# Changing an antibody Fv against an Actinomycetota core-binding domain

A glutamate in a loop between helices is the landmark of this site, and the starting antibody gathers its heavy chain around it. The target is a core-binding (CB) domain-containing protein from an Actinomycetota bacterium.

Target: MASDSSIEIFLSHLSVERGMSKNTLQSYRRDLHSFQEFLSLRNRSISSAETADVEAFISSLKDGELKPSSIARTVVAIRILHVK

Starting Fv: VH: QVQLQQSGSEMARPGASVKLPCKASGDPGVRPRIHWVKQRHGHGPEWIGNIEMFDGDTNYAEKFKNKVTLTVDRSSRTVYMHLSRLTSEDSAVYYCTRVKGKRGLGYWGQGTSLTVSS VL: DILMTQTPLSLPVSLGDQASISCRSSQNLLDSNGNILLEWYLQRPGQSPKLLIYKASNRASGVPDRFSGSGSGTDFTLKISRVEAEDLGIYYCFQSLEYPRTFGGGTKLEIK

All structures and binding outcomes here are computer predictions, not measurements. Antibody residues carry HC (heavy chain) or LC (light chain) and are numbered sequentially along each chain.

That glutamate is target E65, which accepts a hydrogen bond from HC H35 and rests against HC R33 and HC V99. HC V30, HC R31 and HC F54 meet the neighbouring helices. Each variant is built on the running best and compared with it.

## HC D55Q

HC D55, in CDR-H2, only grazes target R30. The predicted verdict on D55Q is a loss, so the start stays. The variant has no reliable pose to inspect, though removing a negative charge near an arginine may contribute.

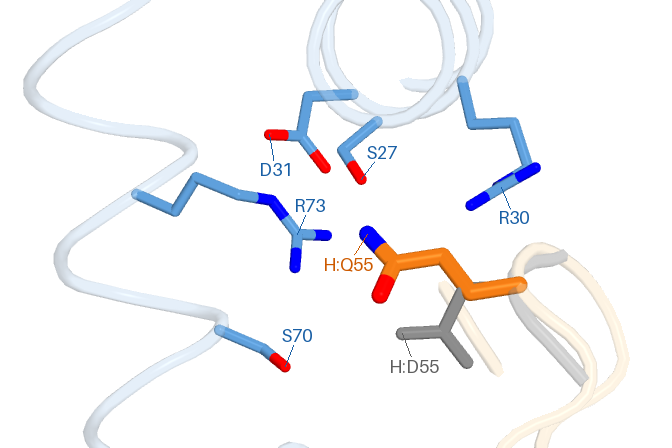
HC D55Q overlaid on the earlier pose near target R30, D31 and R73, with the old side chain gray, the new one orange and target residues blue. In every panel, a dashed line is a polar contact in that particular model; the discussion ignores those that don't recur across predictions.

## HC D55S/D57E and LC R101D

HC D55 skims target R30, HC D57 has no lasting contact, and LC R101 in CDR-L3 brushes target E65. As a result of these changes, predicted affinity decreases, and they are dropped. The pose is again uncertain. An aspartate near target E65 could be repelled, but no change is isolated.

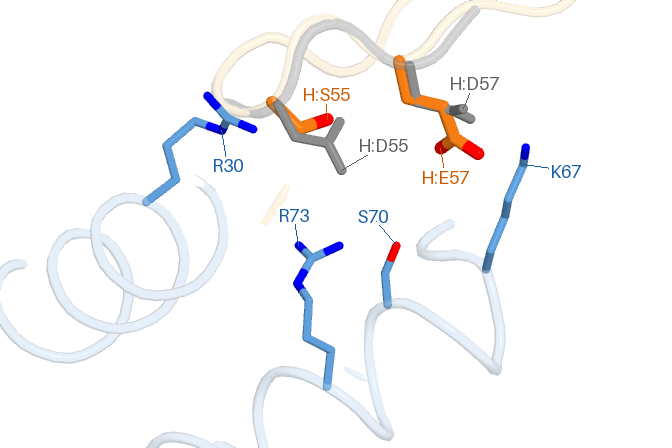
HC D55S/D57E overlaid on the earlier pose near target R30, K67, S70 and R73.

## HC P28N

HC P28, in CDR-H1, makes no steady contact. With P28N, the binder is predicted to grip better, and this becomes the running best.

The asparagine has no steady partner either. However, HC V30 moves from target F57 and L61 to S34 and E37, and HC R98 gains a salt bridge to target D63. Removing proline's backbone constraint probably lets the loop settle differently.

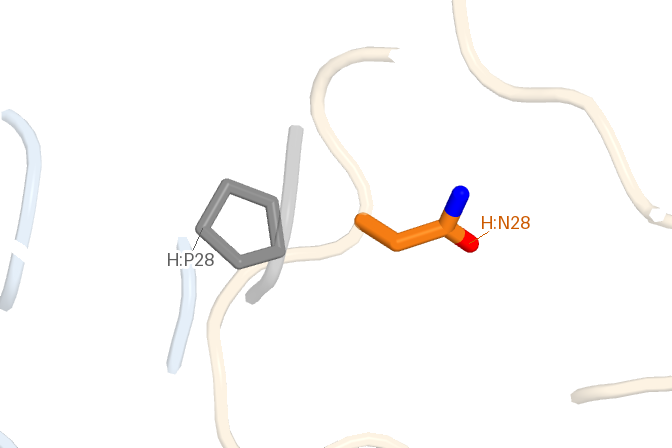
HC P28N, with the old binder overlaid on the new pose and no target residue close enough to draw.

## HC G29N/D55Q/G101R

HC G29 grazes target S60, HC D55 now has no steady partner, and HC G101 in CDR-H3 hydrogen-bonds to target D63 through its backbone. The computed verdict is a large gain, and all three changes carry forward.

HC N29 hydrogen-bonds to the backbone of target S60 and D63 and lies against S60 and L61. HC Q55 reaches target R30, while HC R101 keeps a backbone bond to D63 and leans on it. An amide suits exposed backbone and an arginine suits an acidic loop, but the credit cannot be divided. D55Q alone lost earlier, so it may be a passenger or depend on context.

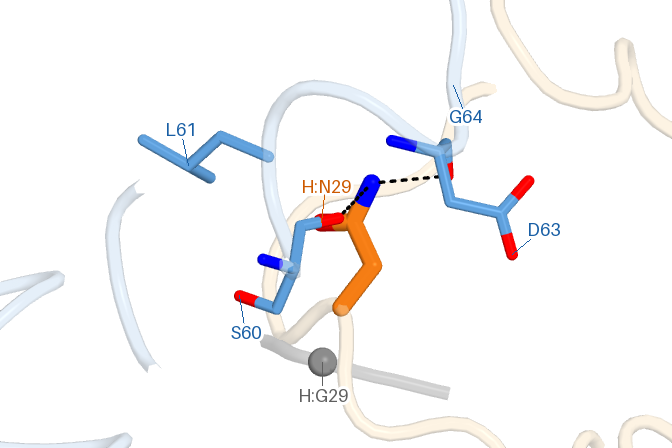
HC G29N beside target S60, L61, D63 and G64.

## HC R33T/F54Y/R101K

HC R33 touches target E65, HC F54 lies across target H33, S34 and E37, and HC R101 holds target D63. As a result of this trio, predicted affinity falls sharply, and it is discarded.

HC T33 still touches E65 and HC Y54 hydrogen-bonds to E37, but HC K101 hardly reaches D63, and HC N29 leaves target S60. A weakened hold on the loop region may outweigh the new bond.

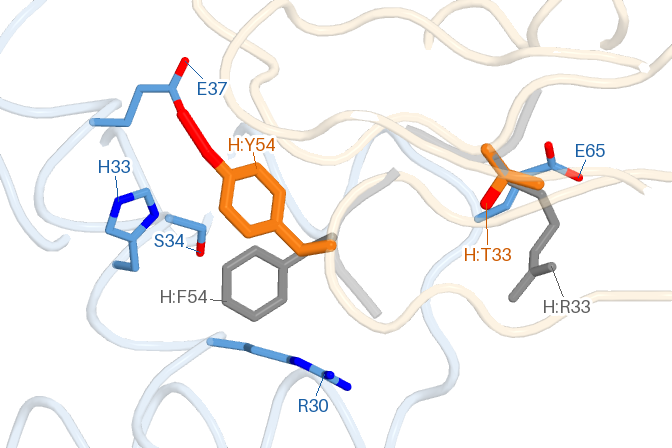
HC R33T/F54Y near target H33, S34, E37 and E65, with the old binder overlaid on the new pose.

## HC K102R and LC L37E

HC K102 bonds backbone to backbone with target G64 and also hydrogen-bonds to the backbone of L66. LC L37, in CDR-L1, has no steady contact. With this pair, the modelled grip improves, giving a new running best.

HC R102 keeps those bonds and adds packing against target E65 and P68, while LC E37 stays out of contact. The arginine's broad, flat end is the likelier cause, though neither change is tested alone.

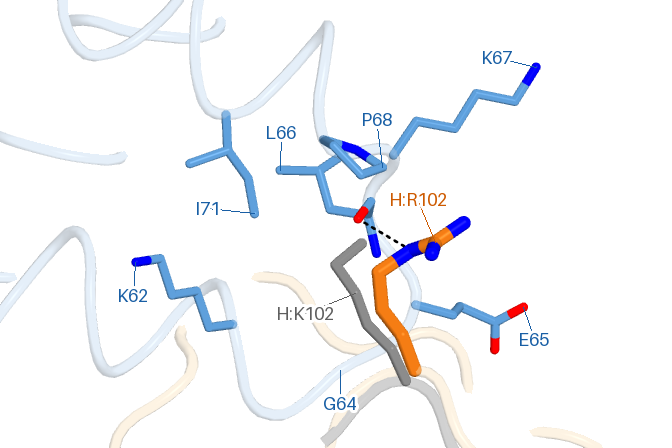
HC K102R beside target G64, E65, L66 and P68.

## HC Y107F

HC Y107, in CDR-H3, rests against target D63 and hydrogen-bonds to it. Y107F scores as a predicted loss, so tyrosine stays.

Phenylalanine scarcely meets D63, and HC N29 and HC R98 also lose some contact with it. Only a hydroxyl is removed, which suggests that this group helps organize the cluster around the aspartate.

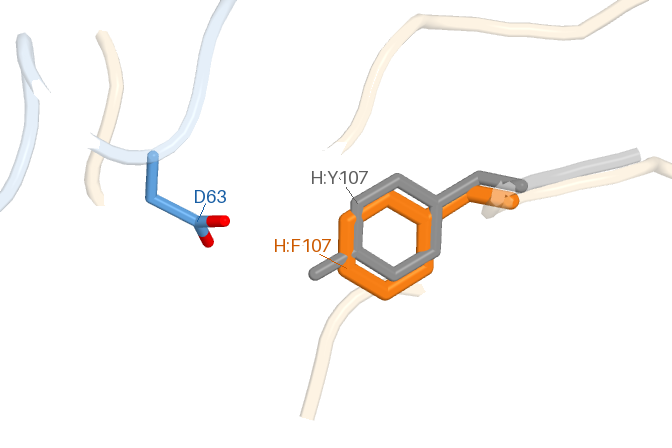
HC Y107F beside target D63.

## HC Q55E

HC Q55 touches and hydrogen-bonds to target R30. After Q55E, predicted affinity holds, and glutamine is retained. The glutamate still touches R30 but loses the hydrogen bond and forms no salt bridge. Opposite charges nearby need not bring a gain.

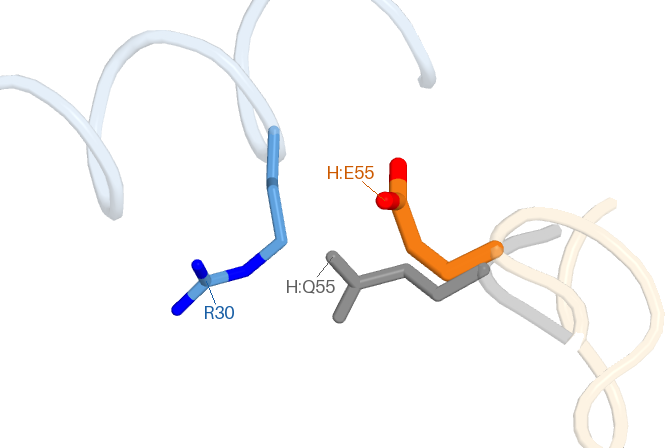
HC Q55E beside target R30.

## HC R98S/Y107I

Both old residues press against target D63 and hydrogen-bond with it, and HC R98 adds a salt bridge. With R98S/Y107I, the binder is predicted to grip far worse, and the pair is rejected.

No dependable pose emerges. Serine is short and uncharged, and isoleucine's side chain cannot hydrogen-bond, so D63 probably loses much of its support.

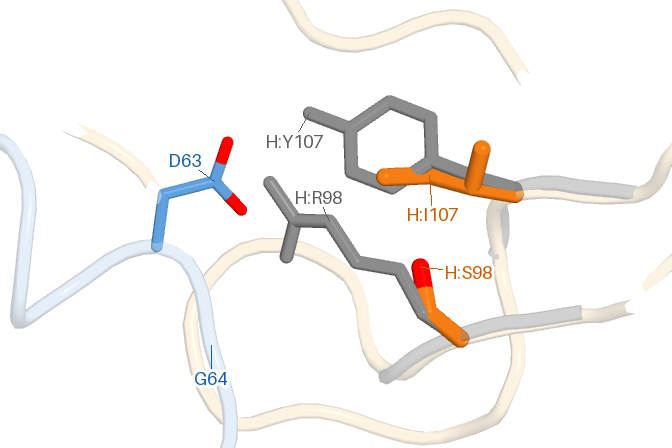
HC R98S/Y107I overlaid on the earlier pose near target D63 and G64.

## HC Q55D/G56E/V99L

HC Q55 bonds to target R30, HC G56 has no steady contact, and HC V99 sits against target G64 and E65. The modelled verdict is a large loss, leaving the running best unchanged.

HC D55 touches R30 without the bond, HC E56 finds no partner, and HC L99 keeps only E65. HC N29 loses its bonds to target S60 and D63, despite new salt bridges elsewhere. The larger leucine may displace the loop, but that is not isolated.

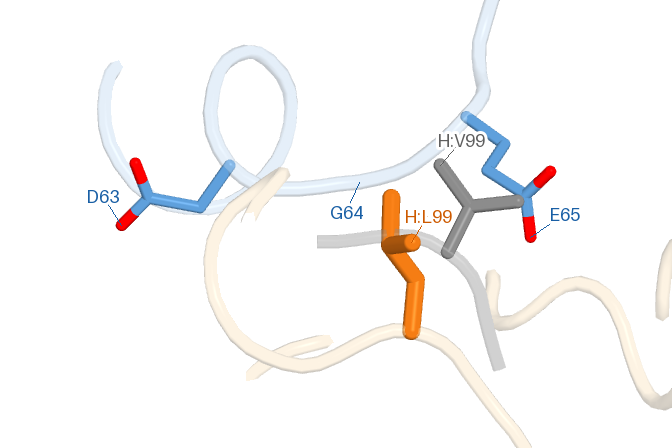
HC V99L beside target D63, G64 and E65.

## HC F54I/Q55G/R101K

HC F54 covers target H33, S34 and E37, HC Q55 bonds to R30, and HC R101 holds D63. As a result of these changes, computed affinity decreases, and none is kept.

HC I54 shifts to target R30, HC G55 only skims it, and HC K101 again makes little contact with D63. Framework residue HC R74 also loses its salt bridge to target E37. Both helix and loop contacts seem to suffer.

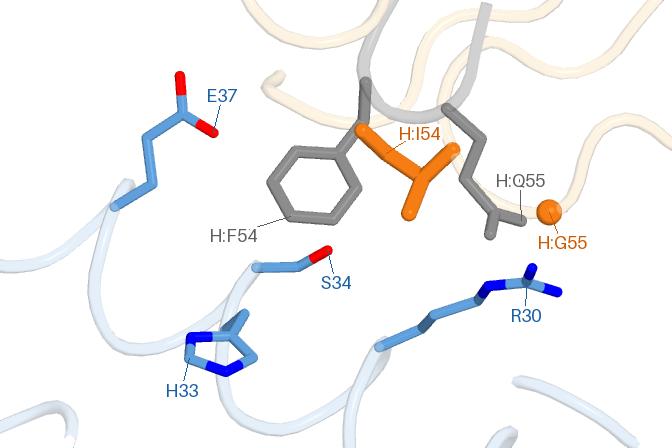
HC F54I/Q55G near target R30, H33, S34 and E37.

## HC N29F/K100R

HC N29 bonds to the backbone of target S60 and D63, while HC K100 just brushes D63. With this pair, the predicted grip is much weaker, so both are dropped.

There is no trustworthy pose. A bulky ring that cannot replace the amide's bonds is the natural suspect, although K100R may contribute.

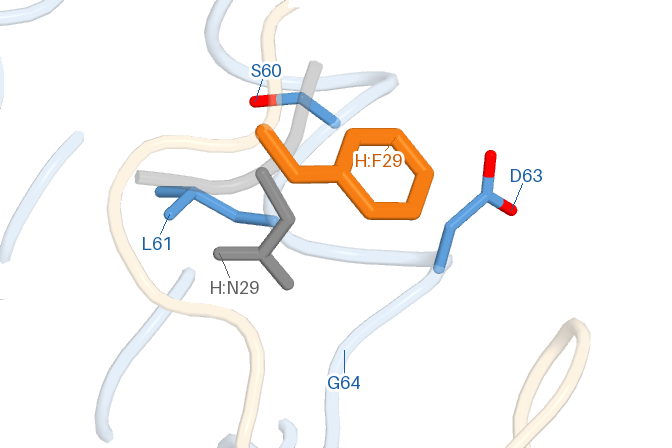
HC N29F beside target S60, L61, D63 and G64.

## HC R31Y/Q55E/R102Q

HC R31 touches target L61 and lies near the similarly charged R30 and R73. HC Q55 bonds to R30, and HC R102 spans target G64, E65, L66 and P68. The predicted verdict is a large loss, and the running best stands.

HC Y31 meets target R30, S34 and E37, while HC E55 loses contact. HC Q102 keeps the hydrogen bonds but not the packing, and HC N29 leaves target S60. Any relief of charge repulsion appears to be outweighed.

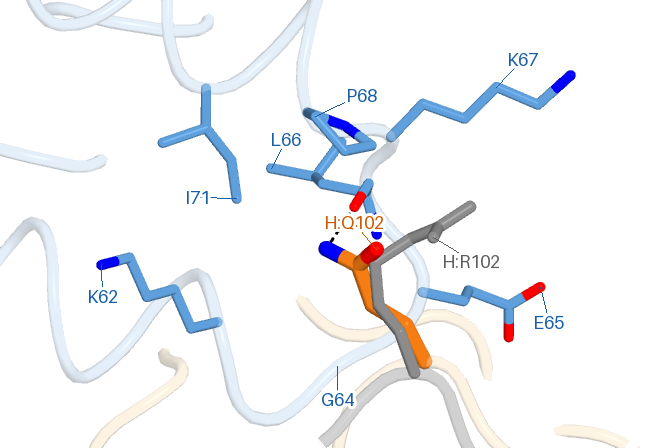
HC R102Q beside target G64, E65, L66 and P68.

## HC R102L/Y107F

HC R102 packs along and bonds to the target loop, and HC Y107 bonds to target D63. Following R102L/Y107F, predicted affinity decreases, and neither carries forward.

HC L102 keeps the packing and the target G64 backbone bond but loses the bond to L66. HC F107 again nearly loses D63. Since Y107F alone is a loss, the leucine's own cost is unclear.

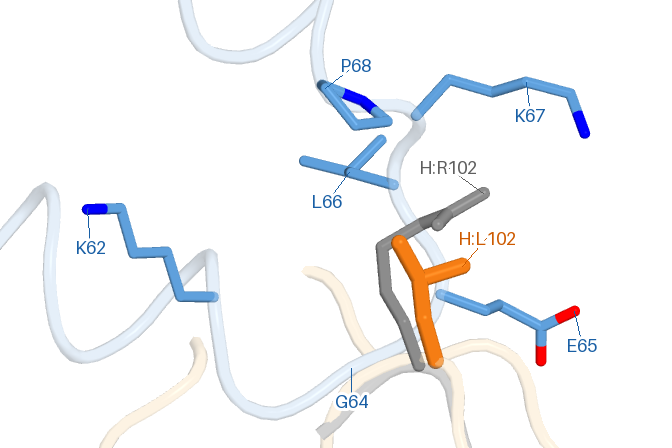
HC R102L beside target G64, E65, L66 and P68.

## HC F54L

HC F54 rests on target H33, S34 and E37. With F54L, the modelled grip is about the same, and phenylalanine stays.

Leucine covers the same patch, so an aromatic ring seems unnecessary. HC N29 loses target S60 and HC R74 loses its salt bridge here too, so those losses alone need not mean a worse prediction.

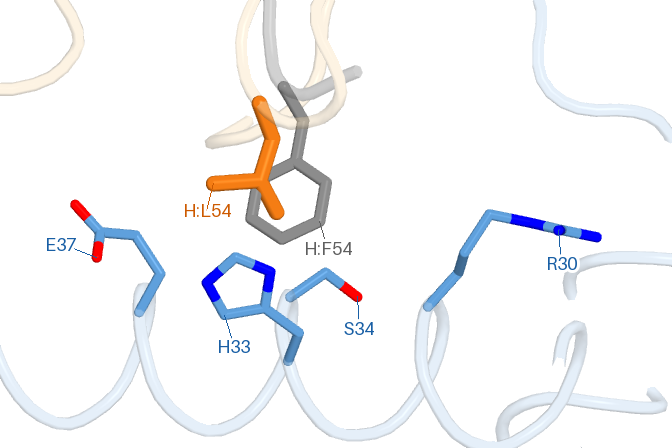
HC F54L near target R30, H33, S34 and E37.

## What the target wants from a binder

The overall best carries HC P28N/G29N/D55Q/G101R/K102R and LC L37E. It has a confidently modelled interface and is predicted to bind far better than the start.

Final Fv: VH: QVQLQQSGSEMARPGASVKLPCKASGDNNVRPRIHWVKQRHGHGPEWIGNIEMFQGDTNYAEKFKNKVTLTVDRSSRTVYMHLSRLTSEDSAVYYCTRVKRRRGLGYWGQGTSLTVSS VL: DILMTQTPLSLPVSLGDQASISCRSSQNLLDSNGNIELEWYLQRPGQSPKLLIYKASNRASGVPDRFSGSGSGTDFTLKISRVEAEDLGIYYCFQSLEYPRTFGGGTKLEIK

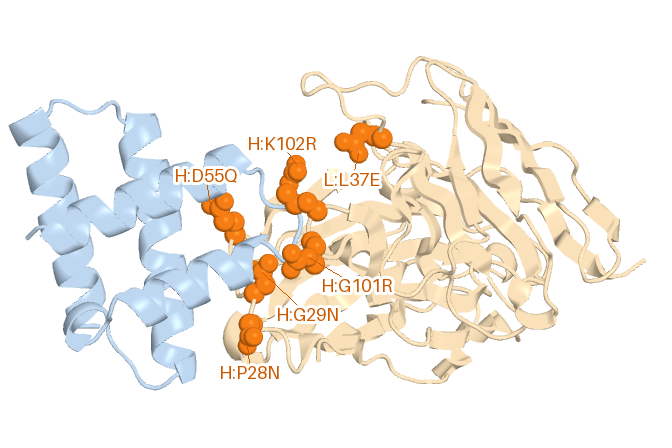
The final complex, with the target pale blue, the binder pale orange and side chains that differ from the start as orange spheres.

The predictions favor a heavy chain that surrounds the target loop from D63 to L66. Target D63 suits positive charge and hydrogen-bond donors: arginine at HC 98 and HC 101 and, best supported by a single change, tyrosine at HC 107. Target E65 is met by HC R33, HC H35 and a compact HC V99. Arginine at HC 102 combines backbone bonding with packing, and asparagine at HC 29 fits the backbone of target S60 and D63.

On the helical side, the predictions favor asparagine over proline at HC 28, where it ends up bonding to target R42, and a hydrophobic HC V30 against target S34, E37 and F38. HC 54 accepts phenylalanine or leucine, and HC 55 glutamine or glutamate.

They argue against removing the polar partners of target D63. With less certainty, because those changes came in groups, they also disfavor a bulky ring at HC 29 and lysine at HC 101.